The target is a bacterial PqqD family protein, or possibly one domain of it, and the binder is a nanobody.

Target sequence: MTITSTSIFIPNPACPVREIGEGLVIMAPAGDMTHSLEDIGAFVWSHLDGQHDLEALADAVTAAYDVDRATAESDLKAFLADLLASGLVQAVD

Starting nanobody: QVQLVESGGGLVQAEGSLRLSCLVSGDPGRIKEIGWYRQAPGKQREFVARIAIFNRLIYADSVRGRFTISKDNSKKTLYLQMGSLQPEDTAVYYCRLVSEREYWGQGTQVTVSS

Predicted complex (target, then binder):
């Protein structure tokens, strides 16, 4: 799937999420894997609310973290693609 | 040229612990993920754990709570701390790194006796 600047994702509701410390643990839909997020990964996850496309996520990341925009966009694309492939998020049509 | 060299395998009794290391030599470029896979005799290679973009840690359910993946970027080394080992964990453990290319190590044998 190609992720564009207007792509929007939300958490897959079939995935249980538990807060642990300042991070998150997410169970894959089949229950065969667990994912741990903290720091910037948890920050981005909290913005997957149906209201943030890639541009908005990059705005949020560059405002909160010392990272250039091009790097933020590239990393966000890779992160979201991997989350989608892992079944943790779903696209909003 | 990029090479992955695993070490730290060996023979250990059930309920024991081992720490595996994977040294990354050369310049792999931008690392998208790095992790561990294992292959027991007569079985297909299976995922164990990996570190992905934004330091996301992913574990197979079979090792959750017993194994811990970590890395030390200054030493260019990936680690797998294995605890509460069982005979079913016996396998060759492989390090895998994905950047623009995929790289595998040669493996290190872990044998857990009952």
């Amino acid at each position: 799937m190609t992720i564009t600047s207007t792509s929007i994702f939300i958490p897959n509701p079939a995935c249980p999420v538990r807060e642990i410390g300042e991070g998150l643990v997410i169970m894959a839909p089949a229950g065969d894997m667990t994912h741990s997020l903290e720091d910037i990964g948890a920050f981005v996850w909290s913005h997957l609310d149906g209201q943030h496309d890639l541009e908005a996520l990059a705005d949020a990341v560059t405002a909160a973290y010392d990272v250039d925009r091009a790097t933020a966009e590239s990393d966000l694309k890779a992160f979201l693609a991997d989350l989608l492939a892992s079944g943790l998020v779903q696209a909003v049509d | 040229q990029v090479q992955l060299v695993e070490s730290g395998g060996g023979l250990v009794q059930a309920e024991g612990s081992l720490r595996l290391s994977c040294l990354v030599s050369g310049d792999p470029g931008r690392i998208k993920e790095i992790g561990w896979y294992r292959q027991a005799p007569g079985k297909q290679r299976e995922f164990v754990a990996r570190i992905a973009i934004f330091n996301r840690l992913i574990y197979a359910d079979s090792v959750r709570g017993r194994f811990t993946i970590s890395k030390d970027n200054s030493k260019k080394t990936l680690y797998l701390q294995m605890g509460s080992l069982q005979p079913e964990d016996t396998a060759v453990y492989y390090c895998r790194l994905v950047s623009e290319r995929e790289y595998w190590g040669q493996g290190t044998q872990v044998t857990v006796s009952s």

The site combines a strand (M33 to L37), the loop before it, and a helical surface bearing the target's hydrophobic I40, L76, F79 and L83 and acidic D75 and D82. The nanobody runs its CDR2 along the strand and rests F54 against the helices.

Binding was never measured, and all structures and outcomes here are computed predictions. Each step makes one or more swaps in the parent sequence, the best design so far. Numbering is sequential along each chain, not an antibody scheme, and residues are the nanobody's unless assigned to the target.

## Step 1: Y59L

Q: Is predicted binding lower or higher after Y59L?

A: Higher, and L59 is carried forward. Either residue at this CDR2 position makes a backbone hydrogen bond with target T34, while L57 loses its packing against target S36. These contacts do not explain the gain.

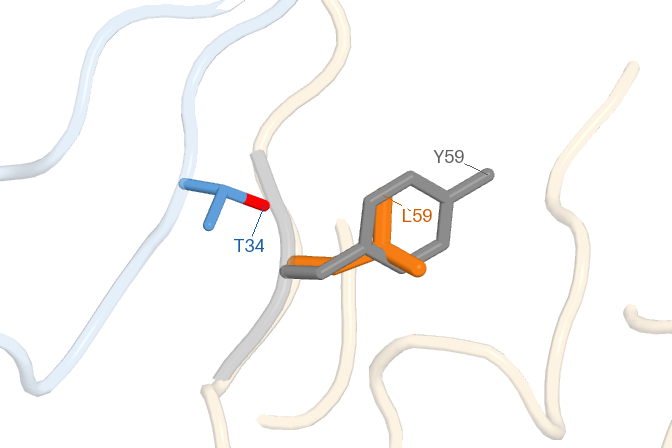
Y59L beside target T34, with the old side chain gray, the new one orange and target residues blue. Only one of the repeated predictions is pictured each time, with dashes for its possible hydrogen bonds; the text counts only contacts that most of the models share.

## Step 2: R56L

Q: Would R56L tighten or loosen the modelled grip?

A: Neither, likely, so R56 stays. In CDR2, arginine hydrogen-bonds to target H35, forms a salt bridge with D82 and touches L37 and L83. Leucine lies against the target's H35, L37 and F79, and F54 loses target G41. Hydrophobic contact may offset the lost polar bonds.

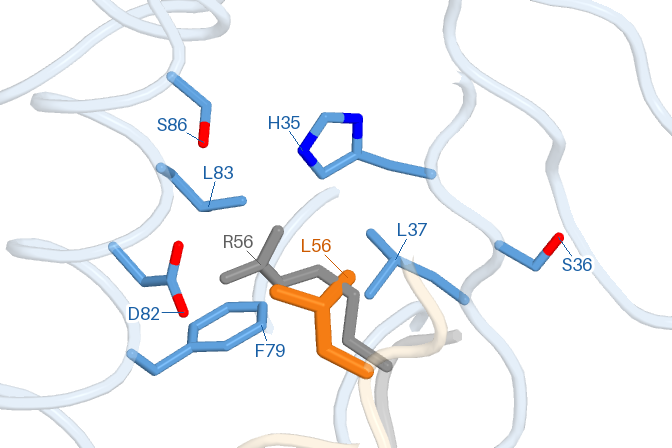
R56L among target H35, L37, F79, D82 and L83.

## Step 3: L57N

Q: Which is predicted to bind more tightly, the L57N variant or the parent sequence?

A: The parent, by far. L57 in CDR2 pairs its backbone with target S36, whereas the variant cannot be placed reliably. Asparagine generally favors strands less than leucine does, which might unsettle this pairing.

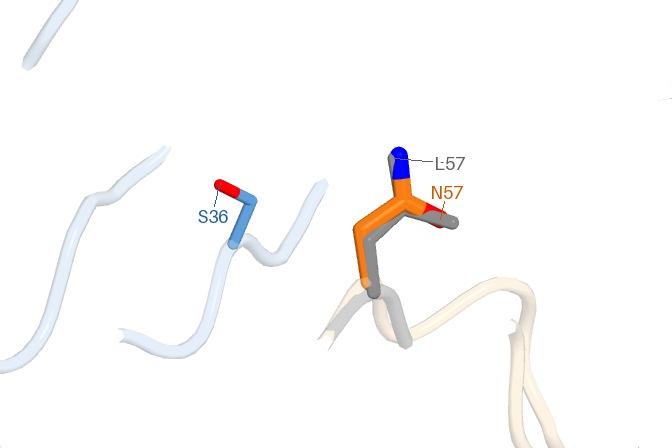
L57N beside target S36.

## Step 4: R56P

Q: How does R56P rate for predicted binding?

A: Very harmful, most likely, with no dependable complex emerging. Arginine's bonds to target H35 and D82 are removed, but leucine did without them. The likelier cause is proline's ring constraining the backbone just before the strand pairing.

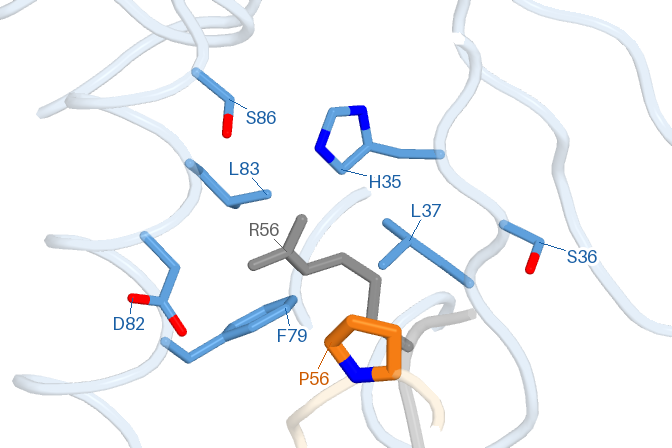
R56P near target H35, L37, D82 and L83.

## Step 5: E33Q/I58T

Q: What is the computed binding verdict on E33Q/I58T?

A: Favorable, and both swaps join the parent sequence. In CDR1, E33 put a negative charge near target D82, where neutral glutamine now makes a hydrogen bond. In CDR2, threonine keeps isoleucine's contact with target M33 and H35 and adds a hydrogen bond to H35. I53 also reaches target A78. Either swap could be responsible.

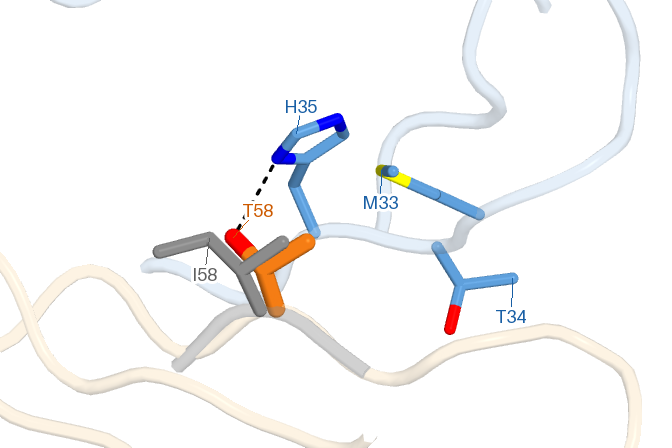
I58T against target M33, T34 and H35.

## Step 6: T58N

Q: Does T58N lower or raise predicted binding?

A: It lowers it sharply, leaving the binding position uncertain. Threonine sits against target M33 and H35, hydrogen-bonding to the latter. Asparagine is polar too, but lacks the branch next to the backbone that threonine and isoleucine share, a shape that may support the strand.

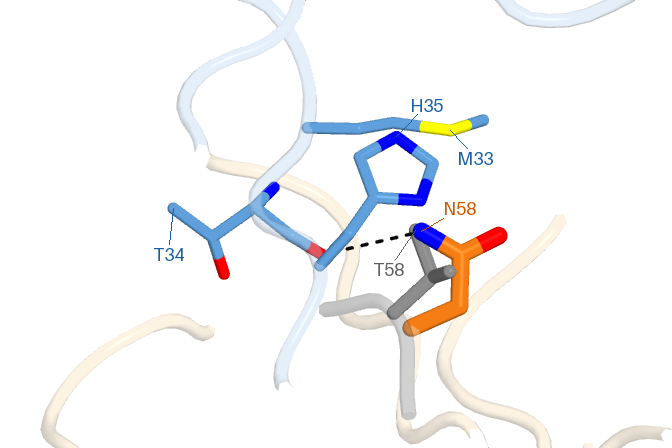
T58N near target M33, T34 and H35.

## Step 7: R30N/T58Q

Q: Would R30N/T58Q be expected to tighten or loosen the grip?

A: Loosen it greatly, with no reliable docking. The swaps remove both the salt bridge from R30 in CDR1 to target D75 and threonine's fit against target M33 and H35. Glutamine is another unbranched choice at 58, but the two effects cannot be separated.

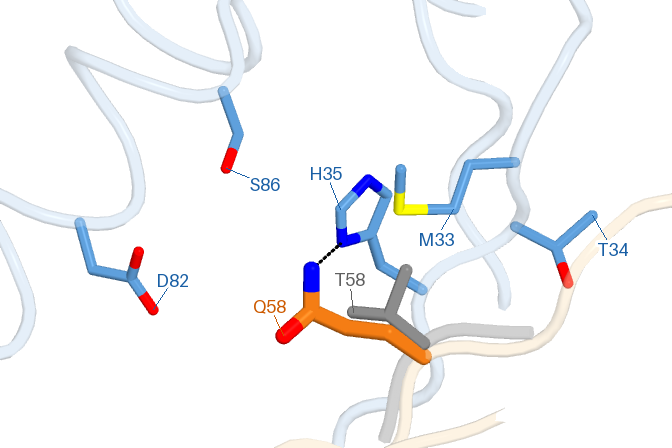
T58Q with target M33, T34 and H35.

## Step 8: F54L

Q: Between the F54L variant and the parent sequence, which binds more tightly in the model?

A: The parent does. F54 contacts the target's I40, G41, D75, L76 and F79. Leucine keeps all but L76, suggesting that it fills this hydrophobic pocket less fully. A new hydrogen bond from R30 to the backbone of target S74 apparently fails to compensate.

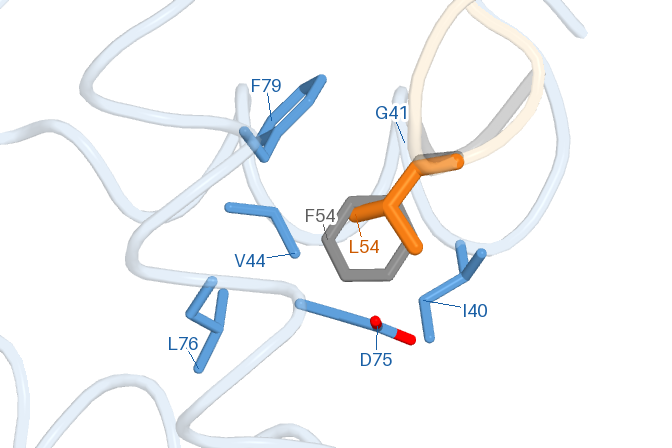
F54L among target I40, G41, V44, D75, L76 and F79.

## Step 9: L57Y

Q: How does L57Y rate as a change to expected binding?

A: Harmful, most likely. The backbone bond with target S36 survives, but I53 loses target A78 and F54 loses target G41. The bulky ring may shift CDR2 against the helices.

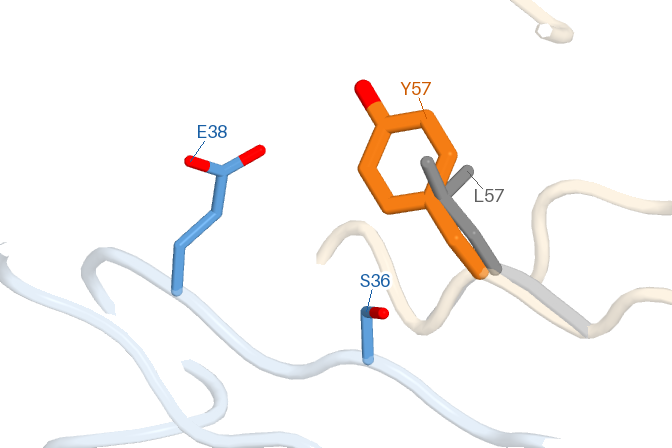
L57Y near target S36 and E38.

## Step 10: L57N/L59V

Q: What is the predicted verdict on L57N/L59V?

A: Strongly unfavorable. Both positions keep their backbone bonds, to target S36 and T34 respectively, and R64 in the framework gains a hydrogen bond to target T34. The contacts do not account for the drop, though L57N alone was already very damaging in the model.

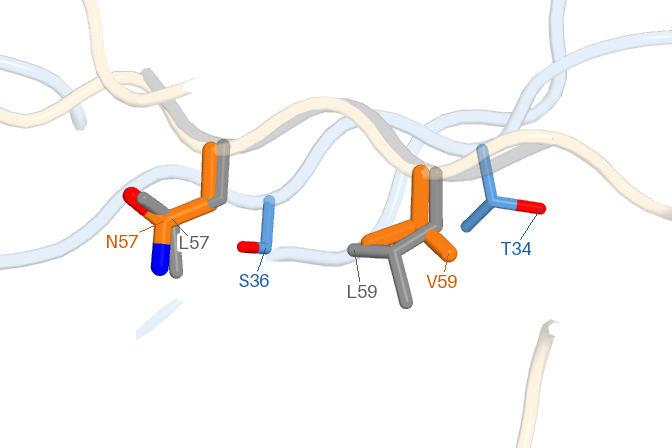
L57N/L59V along target T34 and S36.

## Step 11: L57V

Q: Is computed binding lower or higher with L57V?

A: Neither; it is essentially the same, and L57 stays. Valine suits strands and preserves the backbone bond with target S36, so leucine's extra length seems unnecessary.

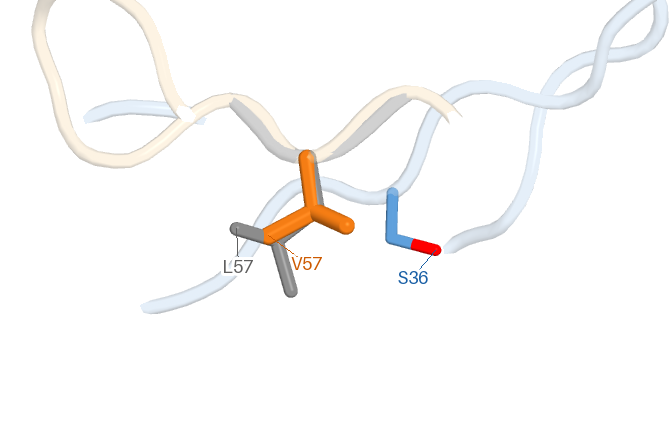
L57V beside target S36.

## Step 12: F54R

Q: Would F54R tighten or loosen the predicted hold on the target?

A: Loosen it severely; no trustworthy arrangement is found. Although target D75 is nearby, phenylalanine's other neighbors include the target's I40, L76 and F79. Burying a charge among them is probably costly.

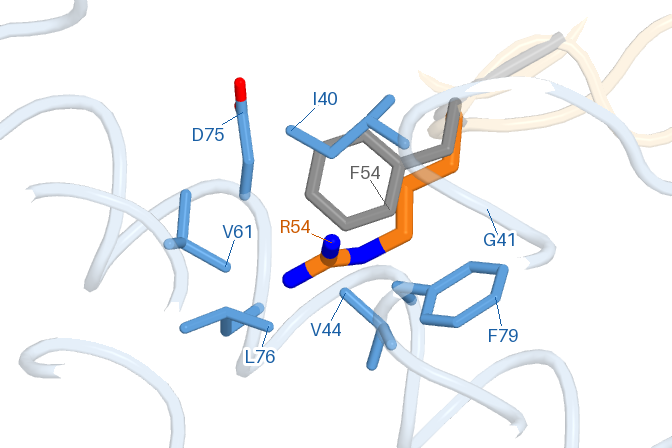
F54R laid onto the parent's pose, near target I40, D75, L76 and F79.

## Step 13: F54L/L59F

Q: Which should bind more tightly by prediction, F54L/L59F or the parent sequence?

A: The parent. L54 again misses target L76, F59 keeps the backbone bond with target T34, and R56 loses target L83. The outcome resembles F54L alone, so the ring at 59 offers no evident rescue.

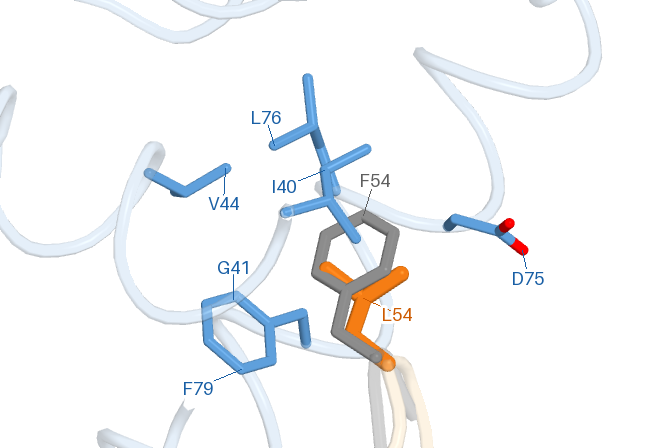
F54L with target I40, G41, D75, L76 and F79.

## Step 14: A52G/T58I

Q: How does A52G/T58I rate for modelled binding?

A: Very harmful, most likely, and the complex is poorly defined. A52 only grazes target D82, but glycine could make CDR2 too flexible. Isoleucine cannot make threonine's hydrogen bond to target H35, though earlier designs docked with it. That casts suspicion on glycine without isolating it.

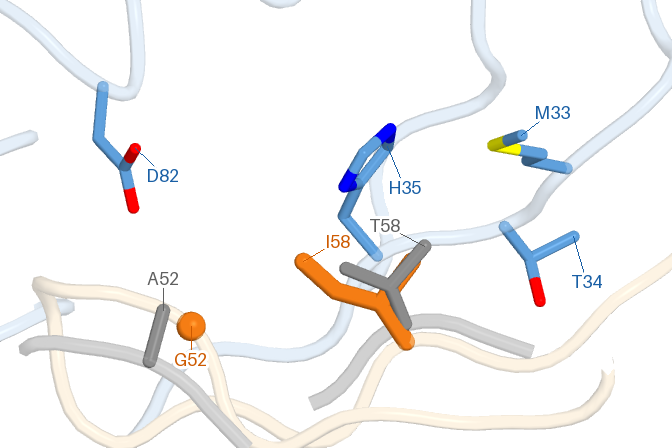
A52G/T58I laid onto the parent's pose, near target M33, T34, H35 and D82.

## Step 15: L57H

Q: What is the expected binding verdict on L57H?

A: Indifferent, so the parent sequence stands. Histidine keeps the backbone bond with target S36. Its acceptance suggests that polarity alone is not what hurt asparagine, nor a ring alone what hurt tyrosine.

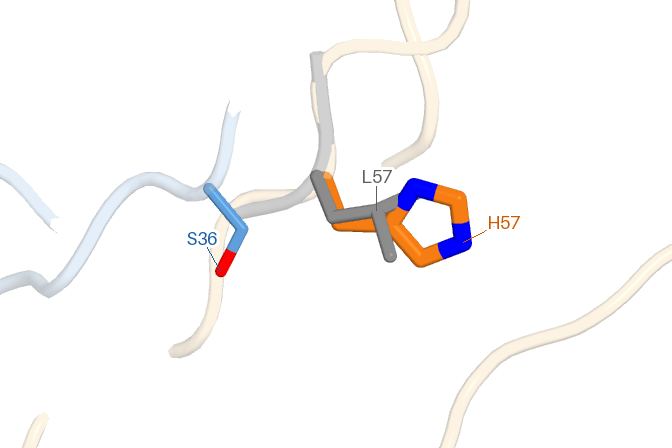
L57H beside target S36.

## Step 16: R30Y

Q: After R30Y, is predicted binding lower or higher?

A: Higher, and Y30 is kept. The salt bridge with target D75 becomes a hydrogen bond, and the ring meets target A78. Elsewhere, R56 and R64 gain hydrogen bonds to target S86 and T34 respectively, while I53 loses target D75. Tyrosine may suit this helix by offering both a polar tip and a broad surface.

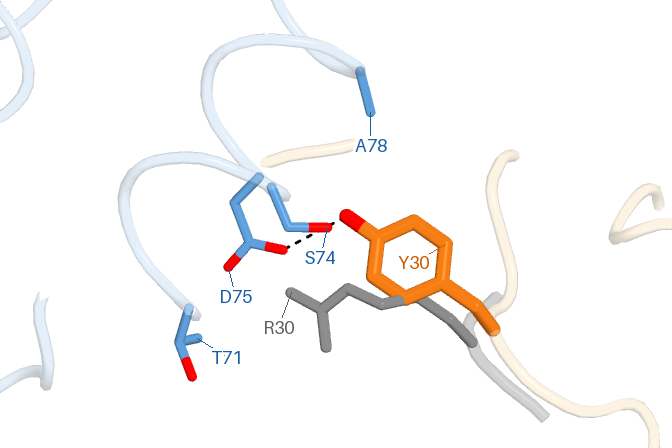
R30Y beside target T71, S74, D75 and A78.

## Step 17: I53R

Q: Would I53R tighten or loosen the computed grip?

A: Loosen it greatly. Isoleucine in CDR2 lies against target A78 and F79; arginine keeps A78 and forms a salt bridge with target D82, but gives up F79. Also lost are Q33's bond to target D82, Y30's contact with target A78 and F54's with target G41. The new charge pair seems a poor trade for that disruption.

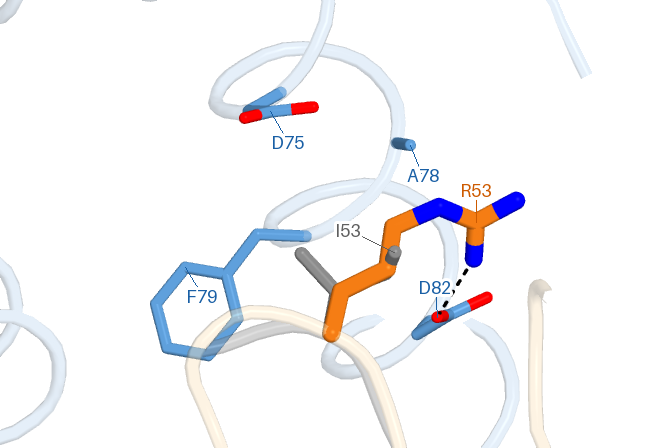
I53R among target D75, A78, F79 and D82.

## Step 18: R56L

Q: Which is predicted to bind more tightly, R56L in the present background or the parent sequence?

A: The R56L variant, which is adopted. Leucine keeps contact with target L37 and L83 while dropping arginine's bonds to the target's H35, S86 and D82. I53 regains target D75, and Y30 loses target A78.

This swap made little difference in step 2, before E33Q, I58T and R30Y. With Q33 and T58 now bonding to target D82 and H35, arginine's polar role may be redundant.

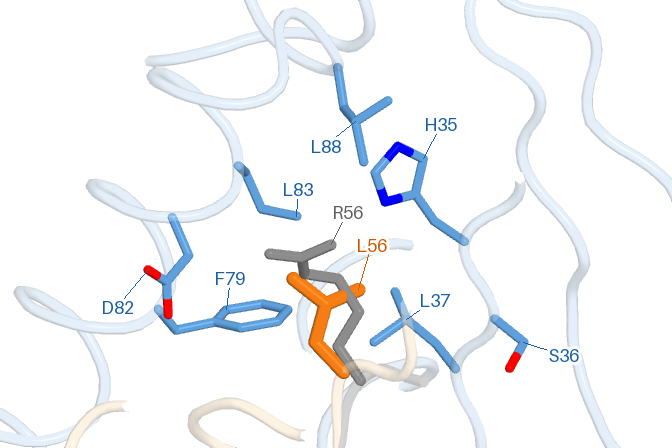
R56L among target H35, L37, F79, D82 and L83.

## The resulting design

The best design carries R30Y/E33Q/R56L/I58T/Y59L. It is predicted to bind far better than the starting nanobody, with a confidently modelled interface.

Final sequence: QVQLVESGGGLVQAEGSLRLSCLVSGDPGYIKQIGWYRQAPGKQREFVARIAIFNLLTLADSVRGRFTISKDNSKKTLYLQMGSLQPEDTAVYYCRLVSEREYWGQGTQVTVSS

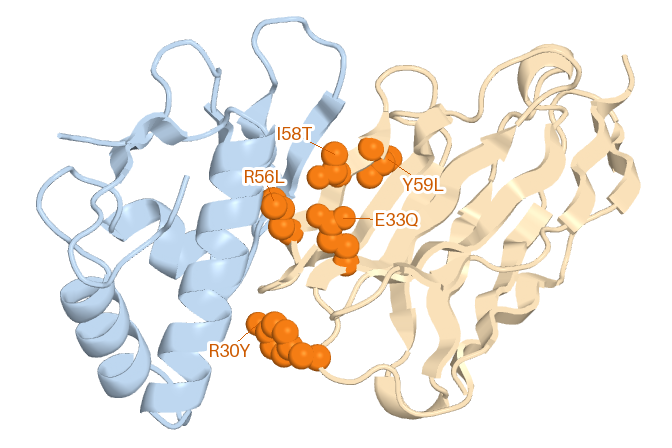
The final complex, with the target pale blue, the nanobody pale orange and the side chains that differ from the start as orange spheres.

## What this target wants

Against the helices, the predictions favor hydrophobic CDR2 side chains: phenylalanine at 54 in the pocket around target I40, L76 and F79, isoleucine at 53 against target A78 and F79, and, in the final background, leucine at 56 against target L37 and L83. At the acidic target D75 and D82, they favor neutral hydrogen-bond donors: tyrosine at 30 and glutamine at 33, the latter tested only together with T58.

Along the target's strand, they favor backbone pairing from 57 and 59, with leucine, valine or histidine at 57 and leucine at 59. Between these, the branched threonine at 58 touches target M33 and bonds to H35. Framework F47, D61 and R64 also contact the target's M33, D32 and T34 respectively, but were never varied.

The predictions argue against arginine at 53 or 54 despite the nearby acids, leucine at 54, proline at 56, asparagine or tyrosine at 57, and asparagine at 58. Asparagine at 30, glycine at 52 and glutamine at 58 are also suspect, though each was seen only alongside another swap.